# Side-chain swaps in a minibinder against an SRPBCC domain-containing protein

The target is an SRPBCC domain-containing protein from Hyphomicrobiales.

Target sequence: MSQQDWGRQDWRLNSETEIVVDVPVARLWAALTDAEEAQRYFMGARVTTGDVGEAYRVERGDGWRVSGIVLVKDAPHRLRVTWGIKAPAGVAMPNCEVEYRVEPADALQVVVQSKLTIREYIDGPLPPHLADAGRSGWAMIARNLKAYLG

Starting binder: MMEEFKREAIEILREIIEIIDRRGGAEALEEIKELLRELRELIKRHGGDDIRVQMLFFHVRVLEVYFYLKGAKANFEAVKEVLRIMIKELE

The two are predicted to dock like this:
Amino acid sequence: MSQQDWGRQDWRLNSETEIVVDVPVARLWAALTDAEEAQRYFMGARVTTGDVGEAYRVERGDGWRVSGIVLVKDAPHRLRVTWGIKAPAGVAMPNCEVEYRVEPADALQVVVQSKLTIREYIDGPLPPHLADAGRSGWAMIARNLKAYLG
Amino acid sequence: MMEEFKREAIEILREIIEIIDRRGGAEALEEIKELLRELRELIKRHGGDDIRVQMLFFHVRVLEVYFYLKGAKANFEAVKEVLRIMIKELE
């Protein structure tokens, strides 16, 4: 499926996180999309990634979860999902969108490397400290993923 | 060590519950926001990659955004239930 104009004109880039890992793109992609592997870096949560139009879920046993829909899945390079955090008792954040982009990064061709870019898009501006908190959260996940993959 | 962090974090979380009970959430909204900011700063100072610290960071952000958008219209009884769960996860 091509990238239709799924994005709304008022979506704003809230944060962009980049890491480089010493694995091929296919390995990094598998780590992002496989439910069993995600538990190792995504704070113990299980991640379910369907096909385009199907569910994207991040689930823990404590009632906190992410519910979303897969908007783009161009394996092994691009995954874009809606991202709705649900807390227990019906407390929820508004949905946002998250995009993972996976690319080769082995410029010297001595060690196989891939680059992951994580972009979070929100509907409208947030106060700076809440925007910074979002960036910090994705940086934590990215650090965990890098440590997991080696 | 985690024990002092847990104690301090739980104290802040309980204080939020208490002021909601004592004053009503809408009346105490700005103080609730300030306590959440203090908790975020505590988490930031503690740092580290411990899963409980990371989860608390995410939960605090969710509540901060929730209050930013809902303000006095927040469901304060639901917020208290979330806070109790956050405390349980730290204990």
């Amino acid at each position: 499926m091509s990238q239709q104009d799924w994005g709304r004109q008022d979506w704003r880039l809230n944060s962009e996180t980049e890491i480089v890992v010493d694995v091929p793109v296919a390995r990094l992609w598998a780590a992002l999309t496989d439910a069993e592997e995600a538990q190792r870096y995504f704070m113990g949560a299980r991640v379910t990634t369907g096909d385009v139009g199907e569910a994207y879920r991040v689930e823990r046993g404590d009632g906190w979860r992410v519910s979303g829909i897969v908007l783009v899945k161009d394996a092994p390079h691009r995954l874009r999902v809606t991202w709705g955090i649900k807390a227990p008792a019906g407390v929820a954040m508004p949905n946002c969108e998250v995009e993972y982009r996976v690319e080769p990064a082995d410029a010297l061709q001595v060690v196989v490397q891939s680059k992951l870019t994580i972009r979070e898009y929100i509907d409208g501006p947030l106060p700076p400290h809440l925007a910074d908190a979002g960036r910090s959260g994705w940086a934590m996940i990215a650090r965990n993923l890098k440590a997991y993959l080696g | 060590m985690m024990e002092e962090f847990k104690r301090e974090a739980i104290e802040i979380l309980r204080e939020i519950i208490e002021i909601i009970d004592r004053r009503g959430g809408a009346e105490a909204l700005e103080e609730i926001k300030e306590l959440l900011r203090e908790l975020r700063e505590l988490i930031k100072r503690h740092g580290g990659d411990d899963i409980r610290v990371q989860m608390l960071f995410f939960h605090v952000r969710v509540l901060e955004v929730y209050f930013y958008l809902k303000g006095a219209k927040a469901n304060f009884e639901a917020v208290k239930e979330v806070l109790r769960i956050m405390i349980k996860e730290l204990e």

All structures here are computed, and every effect on binding is an estimate from those models that no experiment has tested.

## The middle of helix 3

The first mutant carries V62M in binder helix 3, where valine rests against target W64, I85 and M93. Grafting it onto the parent sequence (the best design so far) is predicted to loosen the grip on the target. Methionine keeps target M93 but trades W64 and I85 for A87 and V91, while binder V82 loses target P88 and V91. The site probably suits a compact side chain better than a long one.

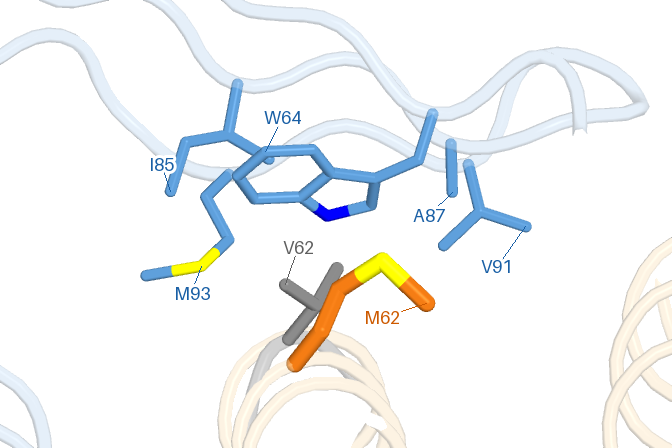
Binder swap V62M, with the old side chain in gray, the new one in orange, and target W64, I85, A87, V91 and M93 in blue. These views use one predicted model apiece and draw its polar contacts as dashes; the text follows the consensus of the predictions, so the two can differ.

The next mutant combines M55I, F57A and V62L in helix 3. On the target, the methionine touches M43 and R60, the phenylalanine covers A133, S136, G137 and M140, and the valine sits as before. In this binder, the trio sharply reduces predicted binding. Isoleucine keeps only R60, alanine makes no lasting contact, and leucine, like methionine at 62, misses W64 and I85. Each loss of packing may contribute.

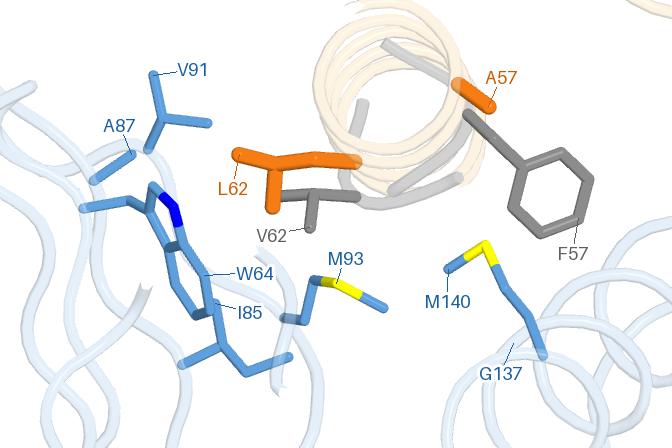
Binder swaps V62L and F57A, with target W64, I85, M93, G137 and M140.

F57Q replaces the same ring on its own, over the target helix running through A133 to M140. When it is applied, contact with the target should weaken. Glutamine only grazes target S136, G137 and M140. Glycine leaves a flat patch on a helix, which a broad ring likely covers better than a flexible polar chain.

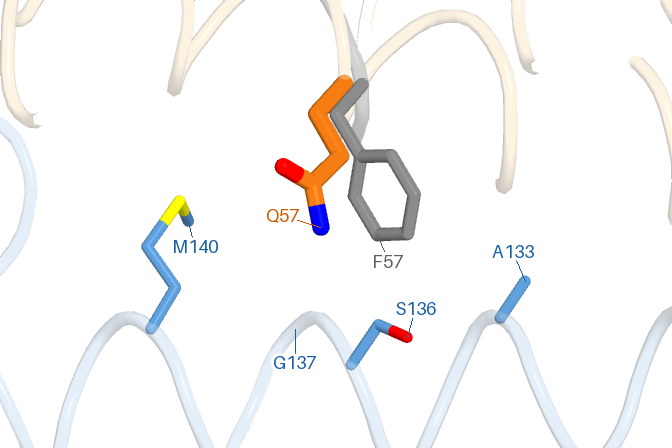
Binder swap F57Q, with target A133, S136, G137 and M140.

H59Y and F67L come together in helix 3. The histidine lies against target W64 and hydrogen-bonds to it, while the phenylalanine has no stable target contact. From what the model says, the pair likely enhances binding, and both swaps enter the parent sequence. Tyrosine contacts target D62, W64, A87 and P88 and hydrogen-bonds to D62, whereas leucine stays off the target. The larger ring and its hydroxyl are a plausible cause, though neither swap is tried alone.

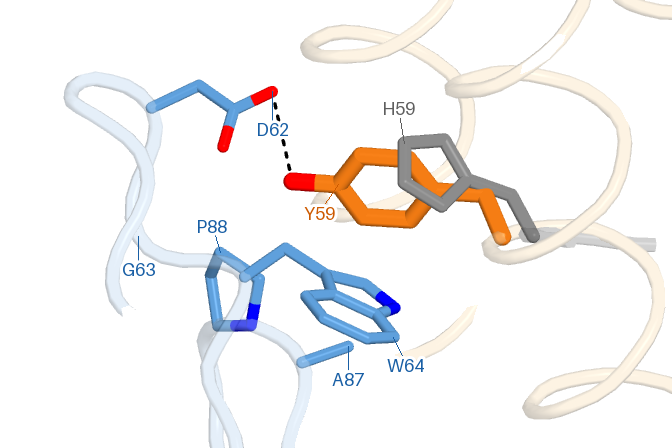
Binder swap H59Y, with target D62, G63, W64, A87 and P88.

R61F replaces a helix 3 arginine that forms a salt bridge with target E120 and touches G134. Grafting it onto the parent sequence improves the modeled grip, and it is retained. Phenylalanine gives up the salt bridge but nestles among target I85, M93, A133 and G134, and binder F58 gains target M140. Filling this largely nonpolar pocket appears to be worth more than the charge pair.

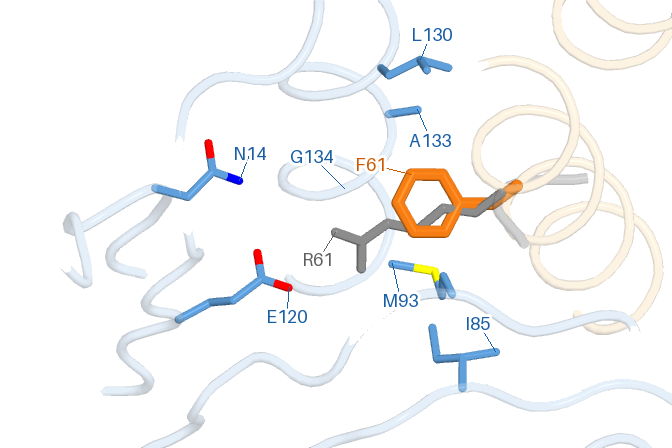
Binder swap R61F, with target I85, M93, E120, A133 and G134.

## The ends of helix 3 and neighboring segments

L69I changes a leucine late in helix 3 that leans on target P94. In this binder, it does not appreciably alter predicted binding, so the parent sequence stands. Isoleucine makes the same contact, suggesting that either branching pattern serves here.

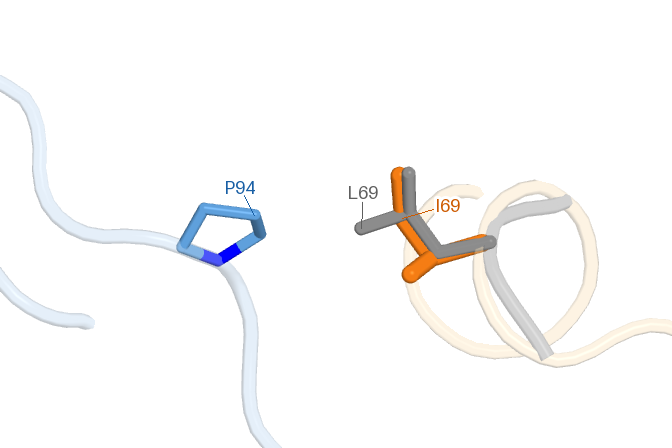
Binder swap L69I, with target P94.

R37E in helix 2 is paired with M55A in helix 3. The arginine touches target H129, and the methionine touches target R60. When both are applied, contact with the target should weaken considerably. Glutamate loses H129, and alanine scarcely reaches target M43 and R60. Binder Y59 also loses part of its hold on target D62. Shortening residue 55 may leave a gap, but the charge reversal could matter too.

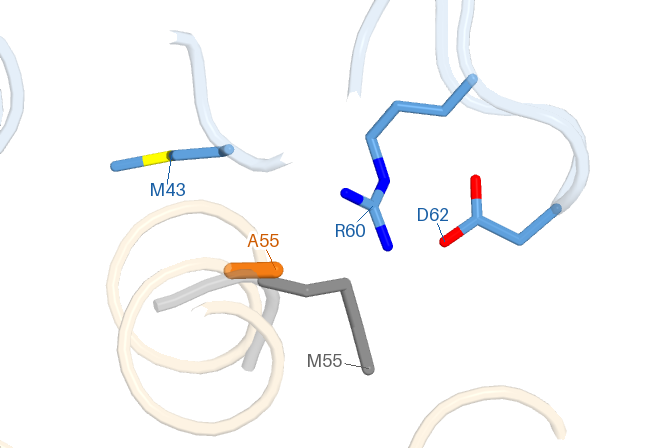
Binder swap M55A, with target M43, R60 and D62.

D49Y lies in the loop before helix 3, where aspartate has no consistent target contact in the current parent sequence. From what the model says, it likely diminishes binding. Tyrosine reaches target R143, N144 and A147, and other contacts form nearby. However, binder Q54 and Y59 lose hydrogen bonds to target N144 and the D62 backbone, and binder F58 leaves target M140. The added bulk may gain the rim at the expense of the center.

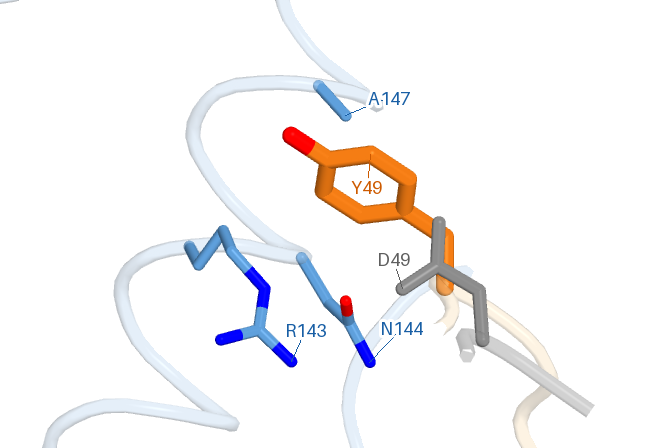
Binder swap D49Y, with target R143, N144 and A147.

## The faces of helices 2, 3 and 4

One mutant joins Y59L and Y68K in helix 3 with V82I in helix 4. Binder Y59 hydrogen-bonds to target D62 and W64 and also touches A87 and P88. Binder Y68 covers target L126, P127 and L130, and binder V82 meets target A87, P88 and V91. Grafting all three onto the parent sequence is expected to loosen the grip greatly.

The binder shifts on the target. Leucine retains only packing against W64, lysine trades its predecessor's contacts for a hydrogen bond to the P125 backbone, and isoleucine moves to I85 and A87. Losing two aromatic anchors is a likely cause, although the swaps cannot be separated.

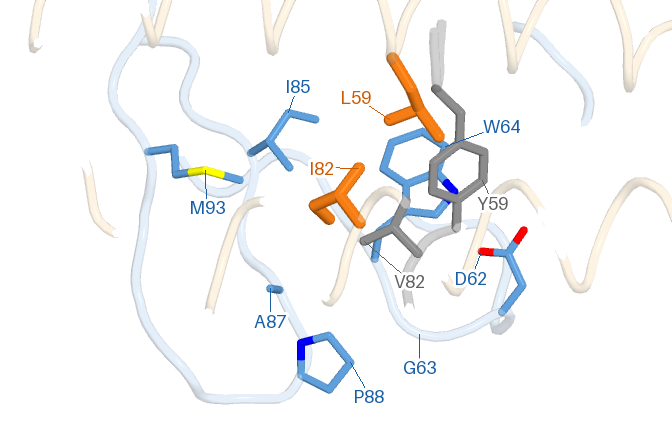
Binder swaps Y59L and V82I, with target D62, W64, I85, A87 and P88.

K44E in helix 2 accompanies I51V and L69Y at opposite ends of helix 3. The lysine has no lasting target contact, the isoleucine touches target M43, and the leucine touches target P94. In this binder, the combination boosts predicted binding, and all three swaps are carried forward. Glutamate brushes target S136, valine keeps M43, and tyrosine keeps P94 while adding a hydrogen bond to the P125 backbone. That bond, which leucine and isoleucine side chains cannot make, may help, but its share is unknown.

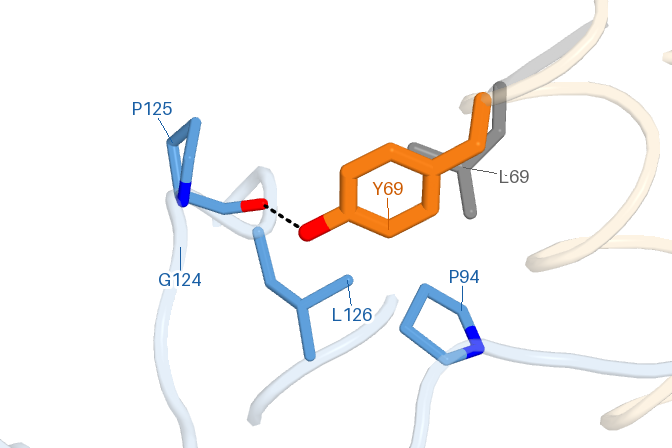
Binder swap L69Y, with target P94, G124, P125 and L126.

## Helices 1 and 4

M2F changes a helix 1 residue away from the interface, and its partner E89I replaces a helix 4 glutamate near the like-charged target D62. When they are applied, contact with the target should persist essentially unchanged, and neither is kept. Phenylalanine stays clear of the target, and isoleucine only skims D62. Any repulsion relieved is probably minor.

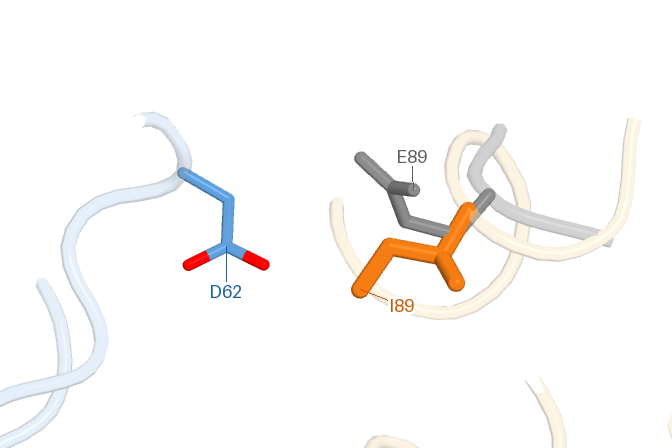
Binder swap E89I, made alongside M2F, with target D62.

E89I, again replacing the glutamate near target D62, is next paired with L13I, at another helix 1 position without target contact. From what the model says, the pair likely has no real effect on binding, and the parent sequence is unchanged. Residue 13 stays off the target, residue 89 hardly meets D62, and binder F57 loses target S136. This charge again seems unimportant.

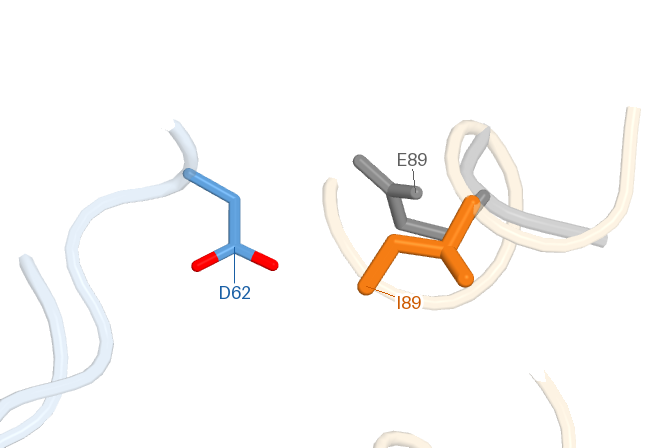
Binder swap E89I, made alongside L13I, with target D62.

## Aromatic sites and their surroundings

Y59W and F61R alter two rings in helix 3. The tyrosine hydrogen-bonds to target D62 and the backbones of D62 and W64, and the phenylalanine contacts target M93, A133 and G134. Grafting both onto the parent sequence is predicted to loosen its grip. Tryptophan preserves the packing and one bond to D62 but loses the backbone bonds. Arginine regains target E120 and loses A133. The earlier single swap at 61 suggests that arginine explains at least part of the decline.

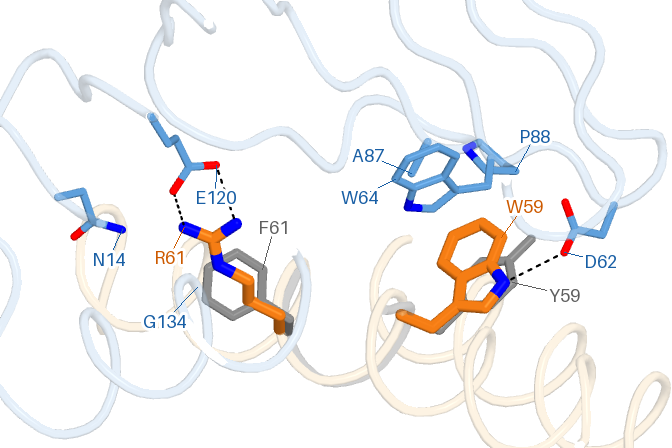
Binder swaps Y59W and F61R, with target D62, W64, A87, P88, E120 and G134.

A72K changes a binder loop residue with no stable target contact, while E81V replaces a helix 4 glutamate resting on target A89. In this binder, the two make little difference to computed binding and are not adopted. Lysine finds no partner and valine keeps A89, so the interface is apparently much the same.

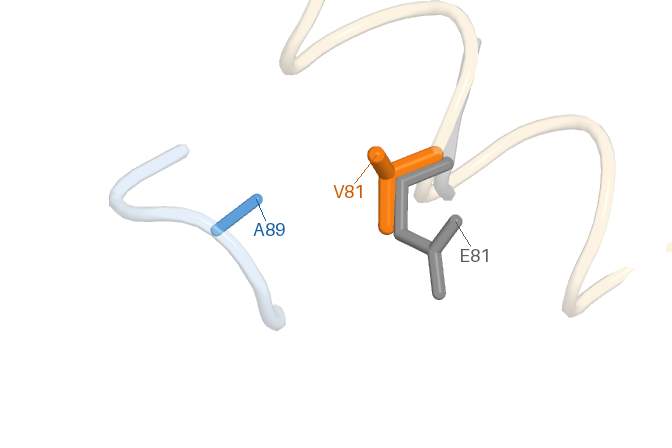
Binder swap E81V, made alongside A72K, with target A89.

R40E in helix 2 comes with M55Y and F61R in helix 3. On the target, the arginine touches A133, the methionine M43, R60 and W64, and the phenylalanine M93, A133 and G134. When these swaps are applied, contact with the target should weaken. Glutamate hydrogen-bonds to H129, tyrosine loses W64, and arginine exchanges M93 for the E120 salt bridge. Binder Q54 also loses target M140 and N144. Several new polar contacts seem not to repay these losses, though no single swap can be blamed.

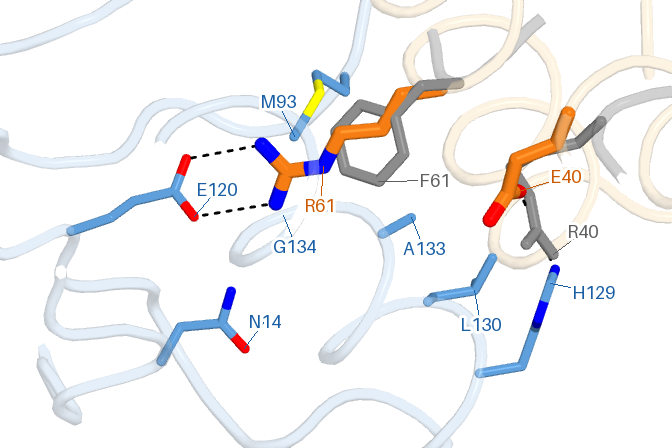
Binder swaps F61R and R40E, with target M93, E120, H129, A133 and G134.

L63W enlarges a helix 3 leucine that only grazes target V91. From what the model says, it likely diminishes binding substantially. Tryptophan settles against V91, but binder Y59 loses its packing on target D62 and A87 and its bond to the D62 backbone. The bulky ring probably crowds that tyrosine out of position.

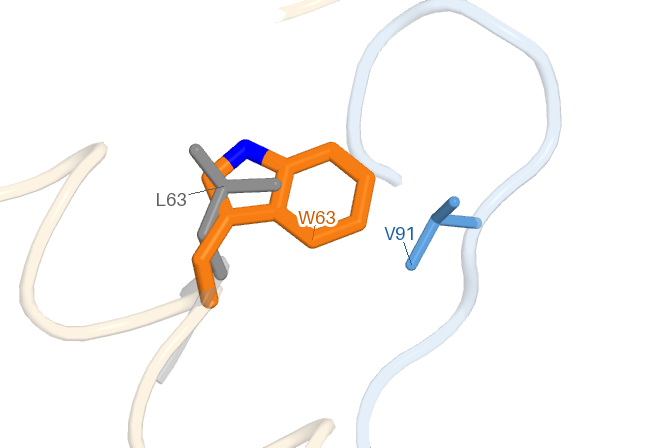
Binder swap L63W, with target V91.

E81V is also tried alone, at the helix 4 glutamate touching target A89. Grafting it onto the parent sequence leaves the modeled grip about the same, and it is not kept. Valine preserves the contact, which evidently needs no charge.

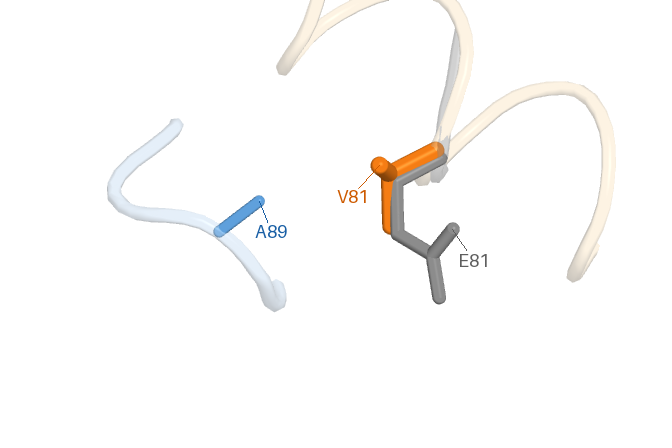
Binder swap E81V, with target A89.

## The assembled interface

The best design carries K44E, I51V, H59Y, R61F, F67L and L69Y. It is predicted to bind far better than the starting binder, and its interface is modeled with confidence.

Best binder: MMEEFKREAIEILREIIEIIDRRGGAEALEEIKELLRELRELIERHGGDDVRVQMLFFYVFVLEVYLYYKGAKANFEAVKEVLRIMIKELE

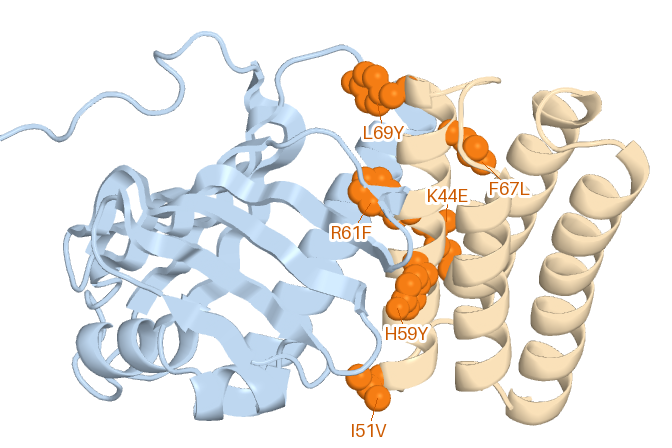
The whole complex, with the target in pale blue, the binder in pale orange, and side chains that differ from the start as orange spheres.

The predictions favor a helix 3 face rich in aromatic residues. Binder F57 covers the target helix around G137, F58 lies between target M43, W64 and I141, and F61 fills the pocket by target M93 and G134. Tyrosine suits binder position 59, combining packing with hydrogen bonds to target D62 and W64. Binder Y68 and Y69 engage the target's P125–L130 stretch, although their individual contributions are not isolated.

Around these rings, the models favor compact valine at binder position 62 and modest bulk at 63, and they retain methionine at 55 and the hydrogen bond from Q54 to target N144. Removing the charge at binder position 81 or 89 makes little predicted difference. They disfavor small or polar residues at 57, arginine at 61 despite its salt bridge, and large rings at 49 or 63, where new contacts come at the cost of established ones.